Designing a nanobody against a nuclear transport factor 2 family protein

Target, a nuclear transport factor 2 family protein from Actinomycetes: MSNDNIILRGAASDALSGWTDLWNGELAKAEAICTPDVRIHFGGRTIGEAGDQVSTPSDLAGLIATFRATRPGLLYRVVEAYATADWGYSVWDATMGELHVGGIDTFHFTDGRIAHVYSVTAERPMSTSRRPPGGPG

Starting nanobody, numbered sequentially along the chain: EVQLVESGGGLVQAGGSLRLSCVASGIDIYNHWMAWYRQPPGNERDWVATIFKTSAFYADSVKGRFTVSRDNAKNTLYLQMNSLEPEDTATYYCWDHKSDIWGQGTLVTVSS

Folding the sequences together gives this model.
């Protein structure tokens, strides 16, 4: 994945890259990038109740595997990301067939690993390709 | 050592019902992402349903007809299959995500 639209800073930058890989199906990344007691705070109803029950990276990997099993061809792409040693965010798009949405995740890090994630999914993509700005493309 | 043993498969007429069981040992199935998959004759394994703690998830093709559940005291996973169609004919497998262990499968044949 290109870093053209990604601003990654601080010790947690590897964890943010791994988060995208994880949601794109690299499930072993959950153990690599998360604290053992990771907590998930998802705002969407579809995934939120199951997310509340996640308390380990293995739980998170299972949630993501299940989510992807209902959504063949699901692909996440980072629009923008930023991290410090203890905090970060990612603005992302997701596609699956004709479906194209975006969202925002925020992250709290402990020793370079993801300890908490707050996430909301929007109804529309977050990238400029969804609605180009009024300038040259 | 994790072991998963499916049972309950058989021959059933279209429109009928069947309940599959998966007895697990070596794990506490409540704390694991447990799933049912099926492999139709000559095809790849397809995801059917998943259960984790209080949450259950279903493939679109089985929503409203199949129910995944478990009995924690018996460490047993269930798949209740109602309104069966010939397209449901498959070998059904129980799977534990964390260990990546599969059962041996139980054959369900739905006659038209």
């Amino acid at each position: 994945m290109s870093n053209d639209n990604i601003i990654l800073r601080g010790a947690a930058s590897d964890a943010l890259s791994g988060w995208t890989d994880l949601w794109n199906g690299e499930l072993a990344k959950a153990e690599a990038i998360c604290t053992p007691d990771v907590r998930i705070h998802f705002g969407g109803r579809t995934i939120g109740e199951a997310g509340d029950q996640v308390s380990t990276p293995s739980d998170l990997a299972g949630l993501i595997a299940t989510f992807r099993a209902t959504r063949p061809g699901l692909l996440y792409r980072v629009v923008e990301a930023y991290a410090t040693a203890d905090w970060g965010y990612s603005v992302w798009d997701a596609t699956m067939g004709e479906l194209h949405v975006g969202g925002i995740d925020t992250f709290h890090f402990t020793d370079g690993r993801i300890a908490h994630v707050y996430s909301v999914t929007a109804e529309r993509p977050m990238s400029t390709s969804r609605r180009p700005p009024g300038g040259p493309g | 050592e994790v072991q998963l043993v499916e049972s309950g498969g058989g021959l059933v007429q279209a429109g009928g019902s069947l309940r599959l069981s998966c007895v697990a040992s070596g794990i506490d199935i409540y704390n694991h992402w447990m799933a049912w998959y099926r492999q139709p004759p000559g095809n790849e394994r397809d995801w059917v349903a998943t259960i984790f703690k209080t949450s259950a998830f279903y493939a679109d093709s089985v929503k409203g007809r199949f129910t995944v559940s478990r009995d924690n005291a018996k460490n047993t996973l269930y798949l209740q299959m109602n309104s069966l169609e010939p397209e449901d004919t498959a070998t059904y497998y129980c799977w534990d995500h964390k260990s990546d262990i599969w059962g041996q499968g139980t054959l369900v044949t739905v006659s038209s």

All structures and outcomes here are computed, not measured, with each effect judged by comparing the scores of predicted interfaces.

Step 1. What does Y58P do in CDR2 of the starting design, our first reference? Prediction: It diminishes binding. The binder's Y58 only grazes target T70, yet with proline the model finds no reliable pose. So light a contact hardly explains the loss; proline may instead distort the local backbone.

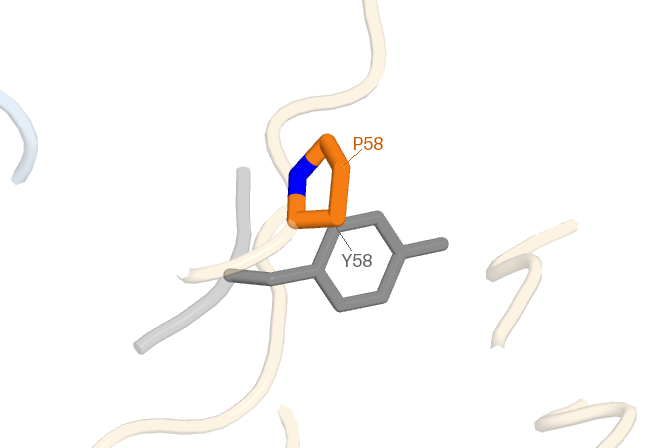
Y58P, with the old side chain gray and the new one orange; target residues are blue in close-ups, but none is near enough to appear here. These views use one predicted model apiece and draw its polar contacts as dashes; the text goes by what most predictions agree on, which may be fewer bonds.

Step 2. How does W33H in CDR1 compare? Prediction: The variant is inferior by the score. The binder's W33 hydrogen-bonds to the backbone of target D59 and packs against D59, G62, L63 and T66. Histidine gives no dependable pose, probably because its smaller ring cannot cover that stretch of helix.

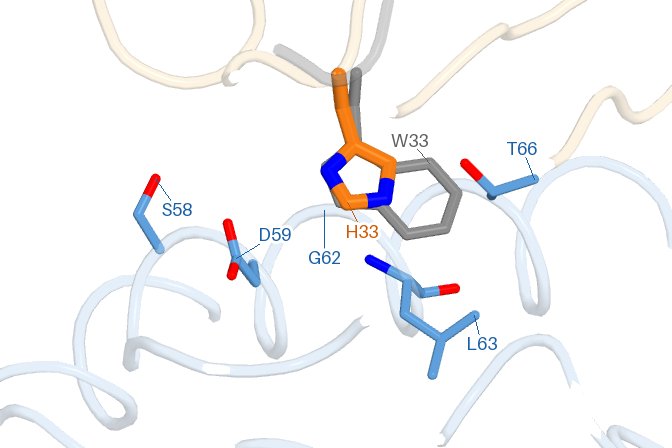
W33H beside target S58, D59, G62, L63 and T66.

Step 3. What follows from F57H in CDR2? Prediction: Binding diminishes sharply. The binder's F57 rests on target A50 and T66, whose methyl groups suit a nonpolar ring. Histidine is smaller and more polar, which may be why the complex can no longer be modelled with confidence.

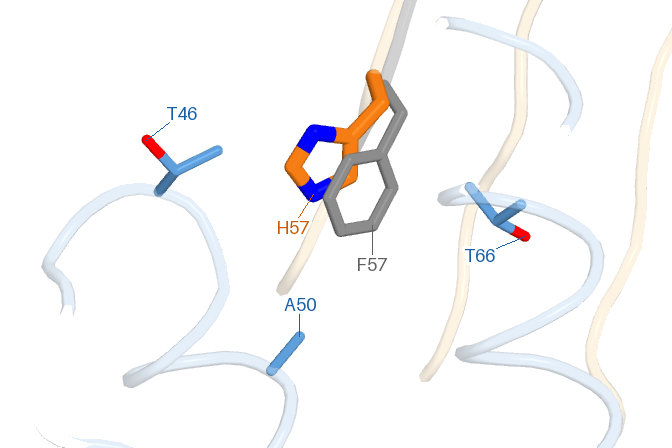
F57H laid onto the earlier design's pose, near target T46, A50 and T66.

Step 4. What happens with T54S/F57Y, both in CDR2? Prediction: The pair is far inferior by the score. In the reference, T54 hydrogen-bonds to target Q53 through both backbone and side chain, while F57 lies against target A50 and T66. The variant loses a methyl at one site, gains a hydroxyl at the other and has no reliable pose. Either mutation could be responsible.

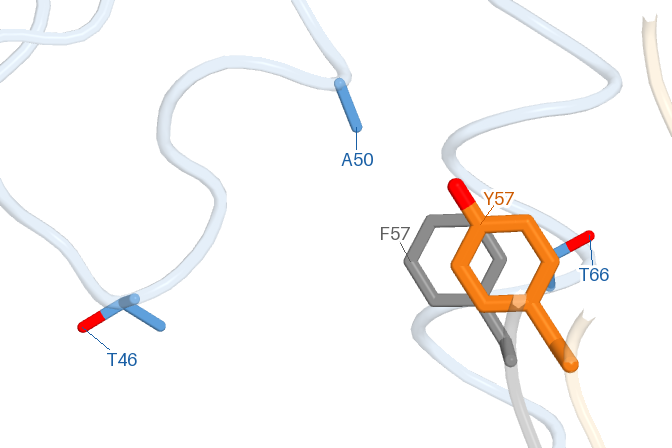
F57Y, from the paired mutation, near target T46, A50 and T66.

Step 5. What is the effect of F57T? Prediction: It greatly diminishes binding, and the placement of the nanobody becomes uncertain. Threonine is short and partly polar, so it probably cannot bridge target A50 and T66 as the phenyl ring does.

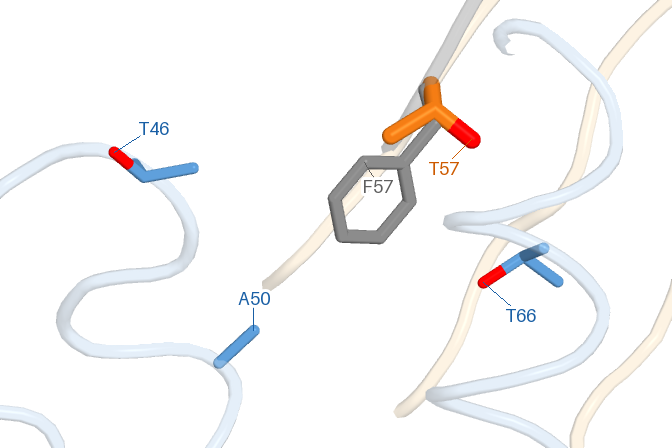
F57T with target T46, A50 and T66.

Step 6. How does I29L in CDR1 fare? Prediction: Binding is essentially unchanged. Neither isoleucine nor leucine keeps a steady contact with the target, consistent with a mild swap away from the interface. The reference retains I29.

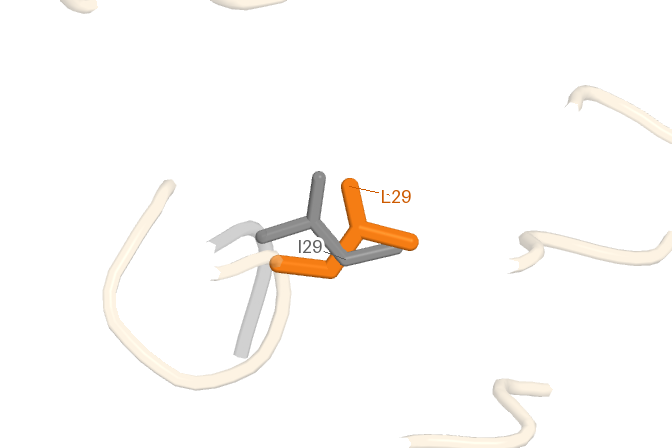
I29L, with no target residue close enough to draw.

Step 7. What does F57D do? Prediction: The design is far inferior by the score. Aspartate replaces the ring that packs on target A50 and T66 with a short, charged group, and no convincing pose emerges. Burying a charge against those methyl groups would probably be costly.

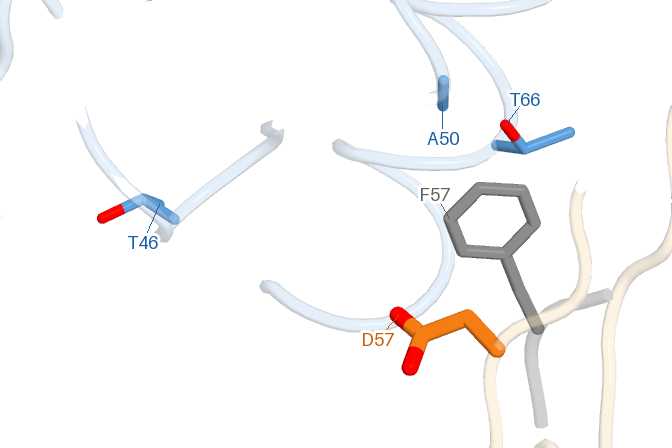
F57D near target T46, A50 and T66.

Step 8. What comes of M34L in CDR1? Prediction: It is about level with the reference. Although it neighbors the binder's W33, position 34 makes no lasting target contact with either side chain. The mutation is not kept.

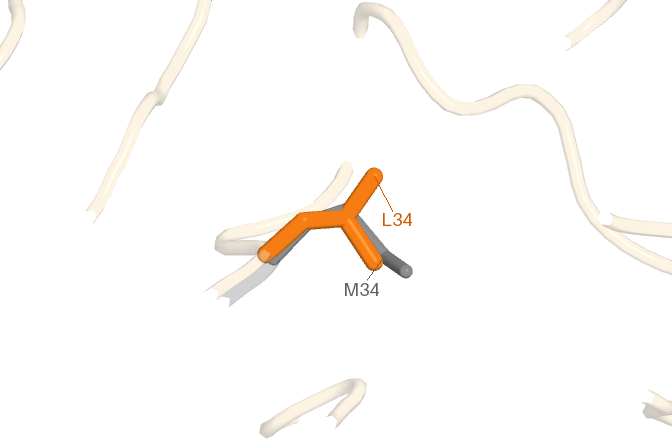
M34L, with no target residue within drawing range.

Step 9. How does N31Y/F57V, spanning CDR1 and CDR2, compare? Prediction: Binding is greatly diminished. The binder's N31 only brushes target D59, whereas F57 packs on target A50 and T66; the variant has no trustworthy pose. Losing the ring fits the other results at 57, but the bulky new tyrosine could also contribute.

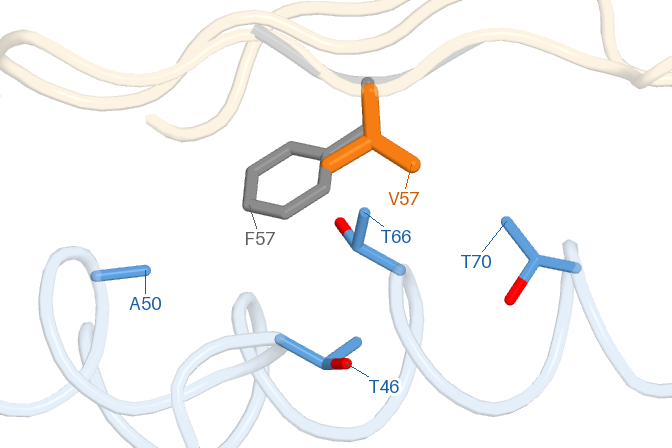
F57V, from the paired mutation, laid onto the earlier design's pose near target T46, A50, T66 and T70.

Step 10. What is the effect of H97F in CDR3? Prediction: It boosts binding. The binder's H97 packs on target A61 and G62. Phenylalanine keeps both contacts and also reaches target L27 and A65, so a larger, nonpolar ring seems to suit this hydrophobic patch. The H97F design becomes the reference.

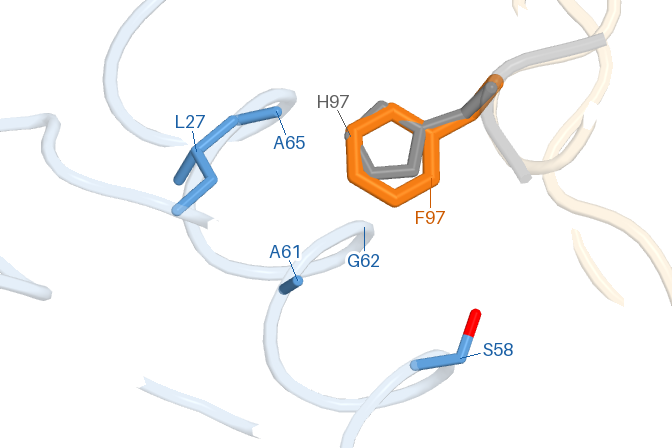
H97F among target L27, S58, A61, G62 and A65.

Step 11. What happens with W33E? Prediction: The variant is far inferior by the score. In the reference, W33 hydrogen-bonds to the backbone of target D59 and covers G62, L63 and T66. Glutamate yields no reliable pose. It lacks both the broad ring and its NH donor, and its negative charge may be unwelcome near target D59.

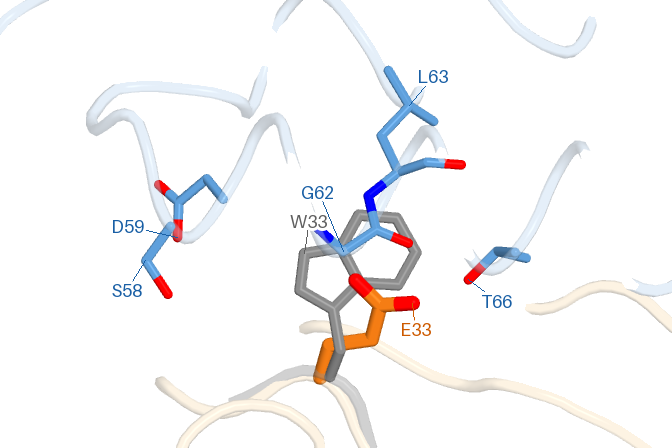
W33E laid onto the earlier design's pose, beside target S58, D59, G62, L63 and T66.

Step 12. What does M34I/S55V do across CDR1 and CDR2? Prediction: Together the mutations boost binding. The binder's S55 hydrogen-bonds to target Q53; valine gives up that bond and packs on target E49 and A50. The binder's F57 also gains contact with target T46, while position 34 still has no steady partner. Added nonpolar packing is a plausible cause, though an indirect effect of I34 cannot be excluded. Both mutations join the reference.

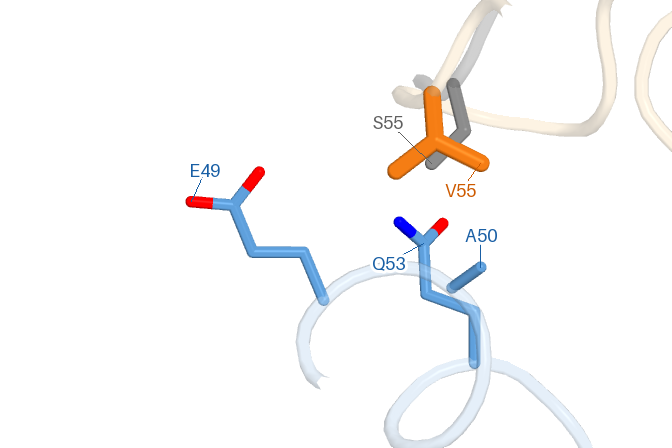
S55V, from the paired mutation, with target E49, A50 and Q53.

Step 13. How does F52M/F97D, in CDR2 and CDR3, fare? Prediction: It diminishes binding severely. In the reference, F52 lies against target Q53 and D59, and F97 against target L27, A61, G62 and A65. With both rings gone, no dependable pose remains. Aspartate looks ill suited to the hydrophobic patch, but its effect cannot be separated from that of methionine.

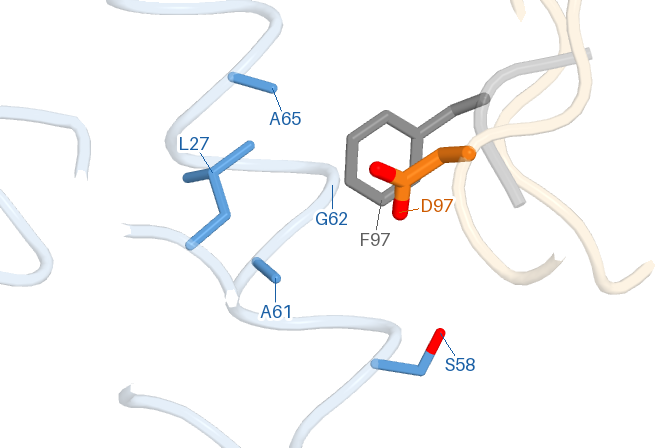
F97D, from the paired mutation, near target L27, S58, A61, G62 and A65.

Step 14. What follows from S99N in CDR3? Prediction: The score hardly moves. Neither small polar side chain engages the target steadily, and the reference keeps S99.

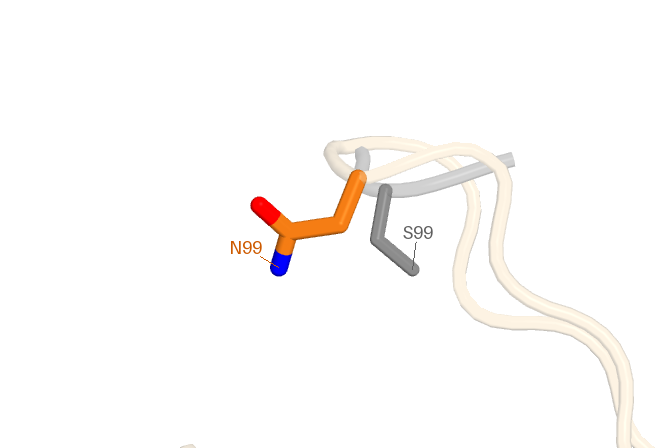
S99N, with no target residue near enough to show.

Step 15. What is the effect of F52Y in CDR2? Prediction: This design is far inferior by the score. The binder's F52 packs on target Q53 and D59, and adding just a hydroxyl leaves the model without a reliable pose. Although those neighbors are polar, there may be no room for the extra group, or no well-placed partner for it.

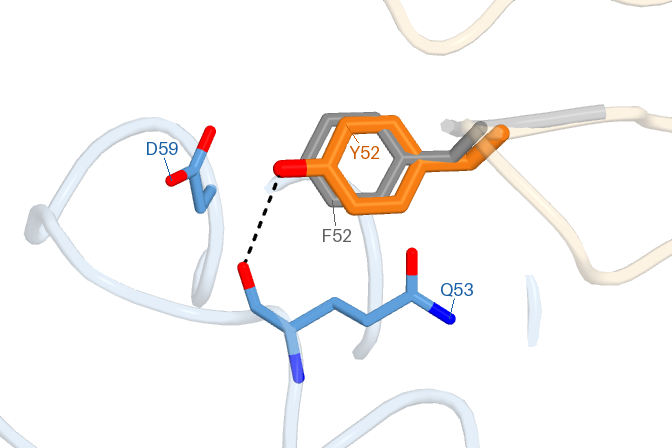
F52Y beside target Q53 and D59.

Step 16. How does T50S in CDR2 compare? Prediction: It is superior by the score. The binder's T50 packs on target T66, which serine only skims, while the binder's W33 regains packing against target D59 that it had in the starting design. Removing a methyl may let the tryptophan settle more favorably. This variant becomes the reference.

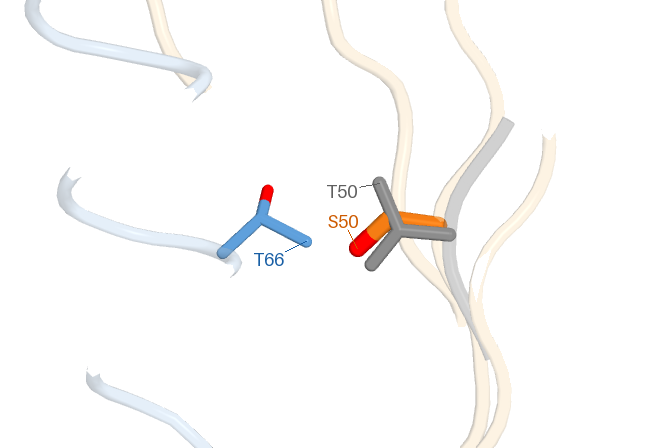
T50S next to target T66.

The best design overall carries M34I/T50S/S55V/H97F. It is far superior to the start by the score, and its interface is predicted with confidence.

Final sequence: EVQLVESGGGLVQAGGSLRLSCVASGIDIYNHWIAWYRQPPGNERDWVASIFKTVAFYADSVKGRFTVSRDNAKNTLYLQMNSLEPEDTATYYCWDFKSDIWGQGTLVTVSS

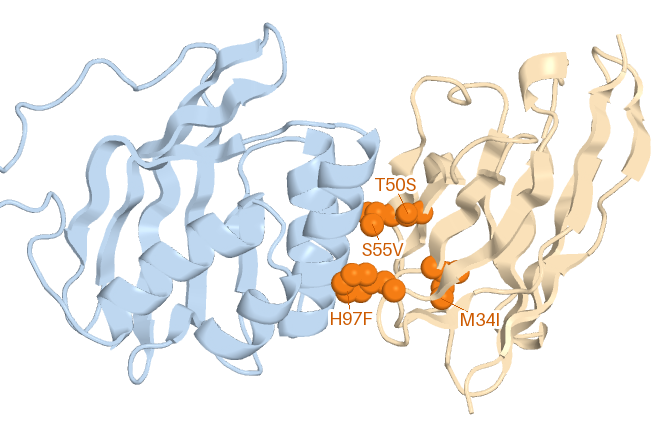
The whole final complex, with the target pale blue, the binder pale orange and side chains that differ from the start as orange spheres.

What does this target want from a binder? The predictions favor aromatic side chains laid against a mostly helical surface. They favor tryptophan at binder position 33, covering target D59, G62, L63 and T66 and bonding to the D59 backbone. They favor phenylalanine at three binder positions: 52 against target Q53 and D59, 57 against target T46, A50 and T66, and 97 against target L27, A61, G62 and A65.

Around this core, the models prefer a small serine at binder position 50 and a nonpolar valine at 55, the latter tested only alongside I34. The binder's K53 and T54 hydrogen-bond to target Q53, its framework W47 rests on target A69 and T70, and its K98 touches target S58, though none of these four binder residues was varied alone.

The predictions argue against smaller, more polar or charged replacements for the four core rings, even tyrosine at 52, and against proline at binder position 58. Conservative single swaps at binder positions 29, 34 and 99, which lack steady target contacts, make little predicted difference.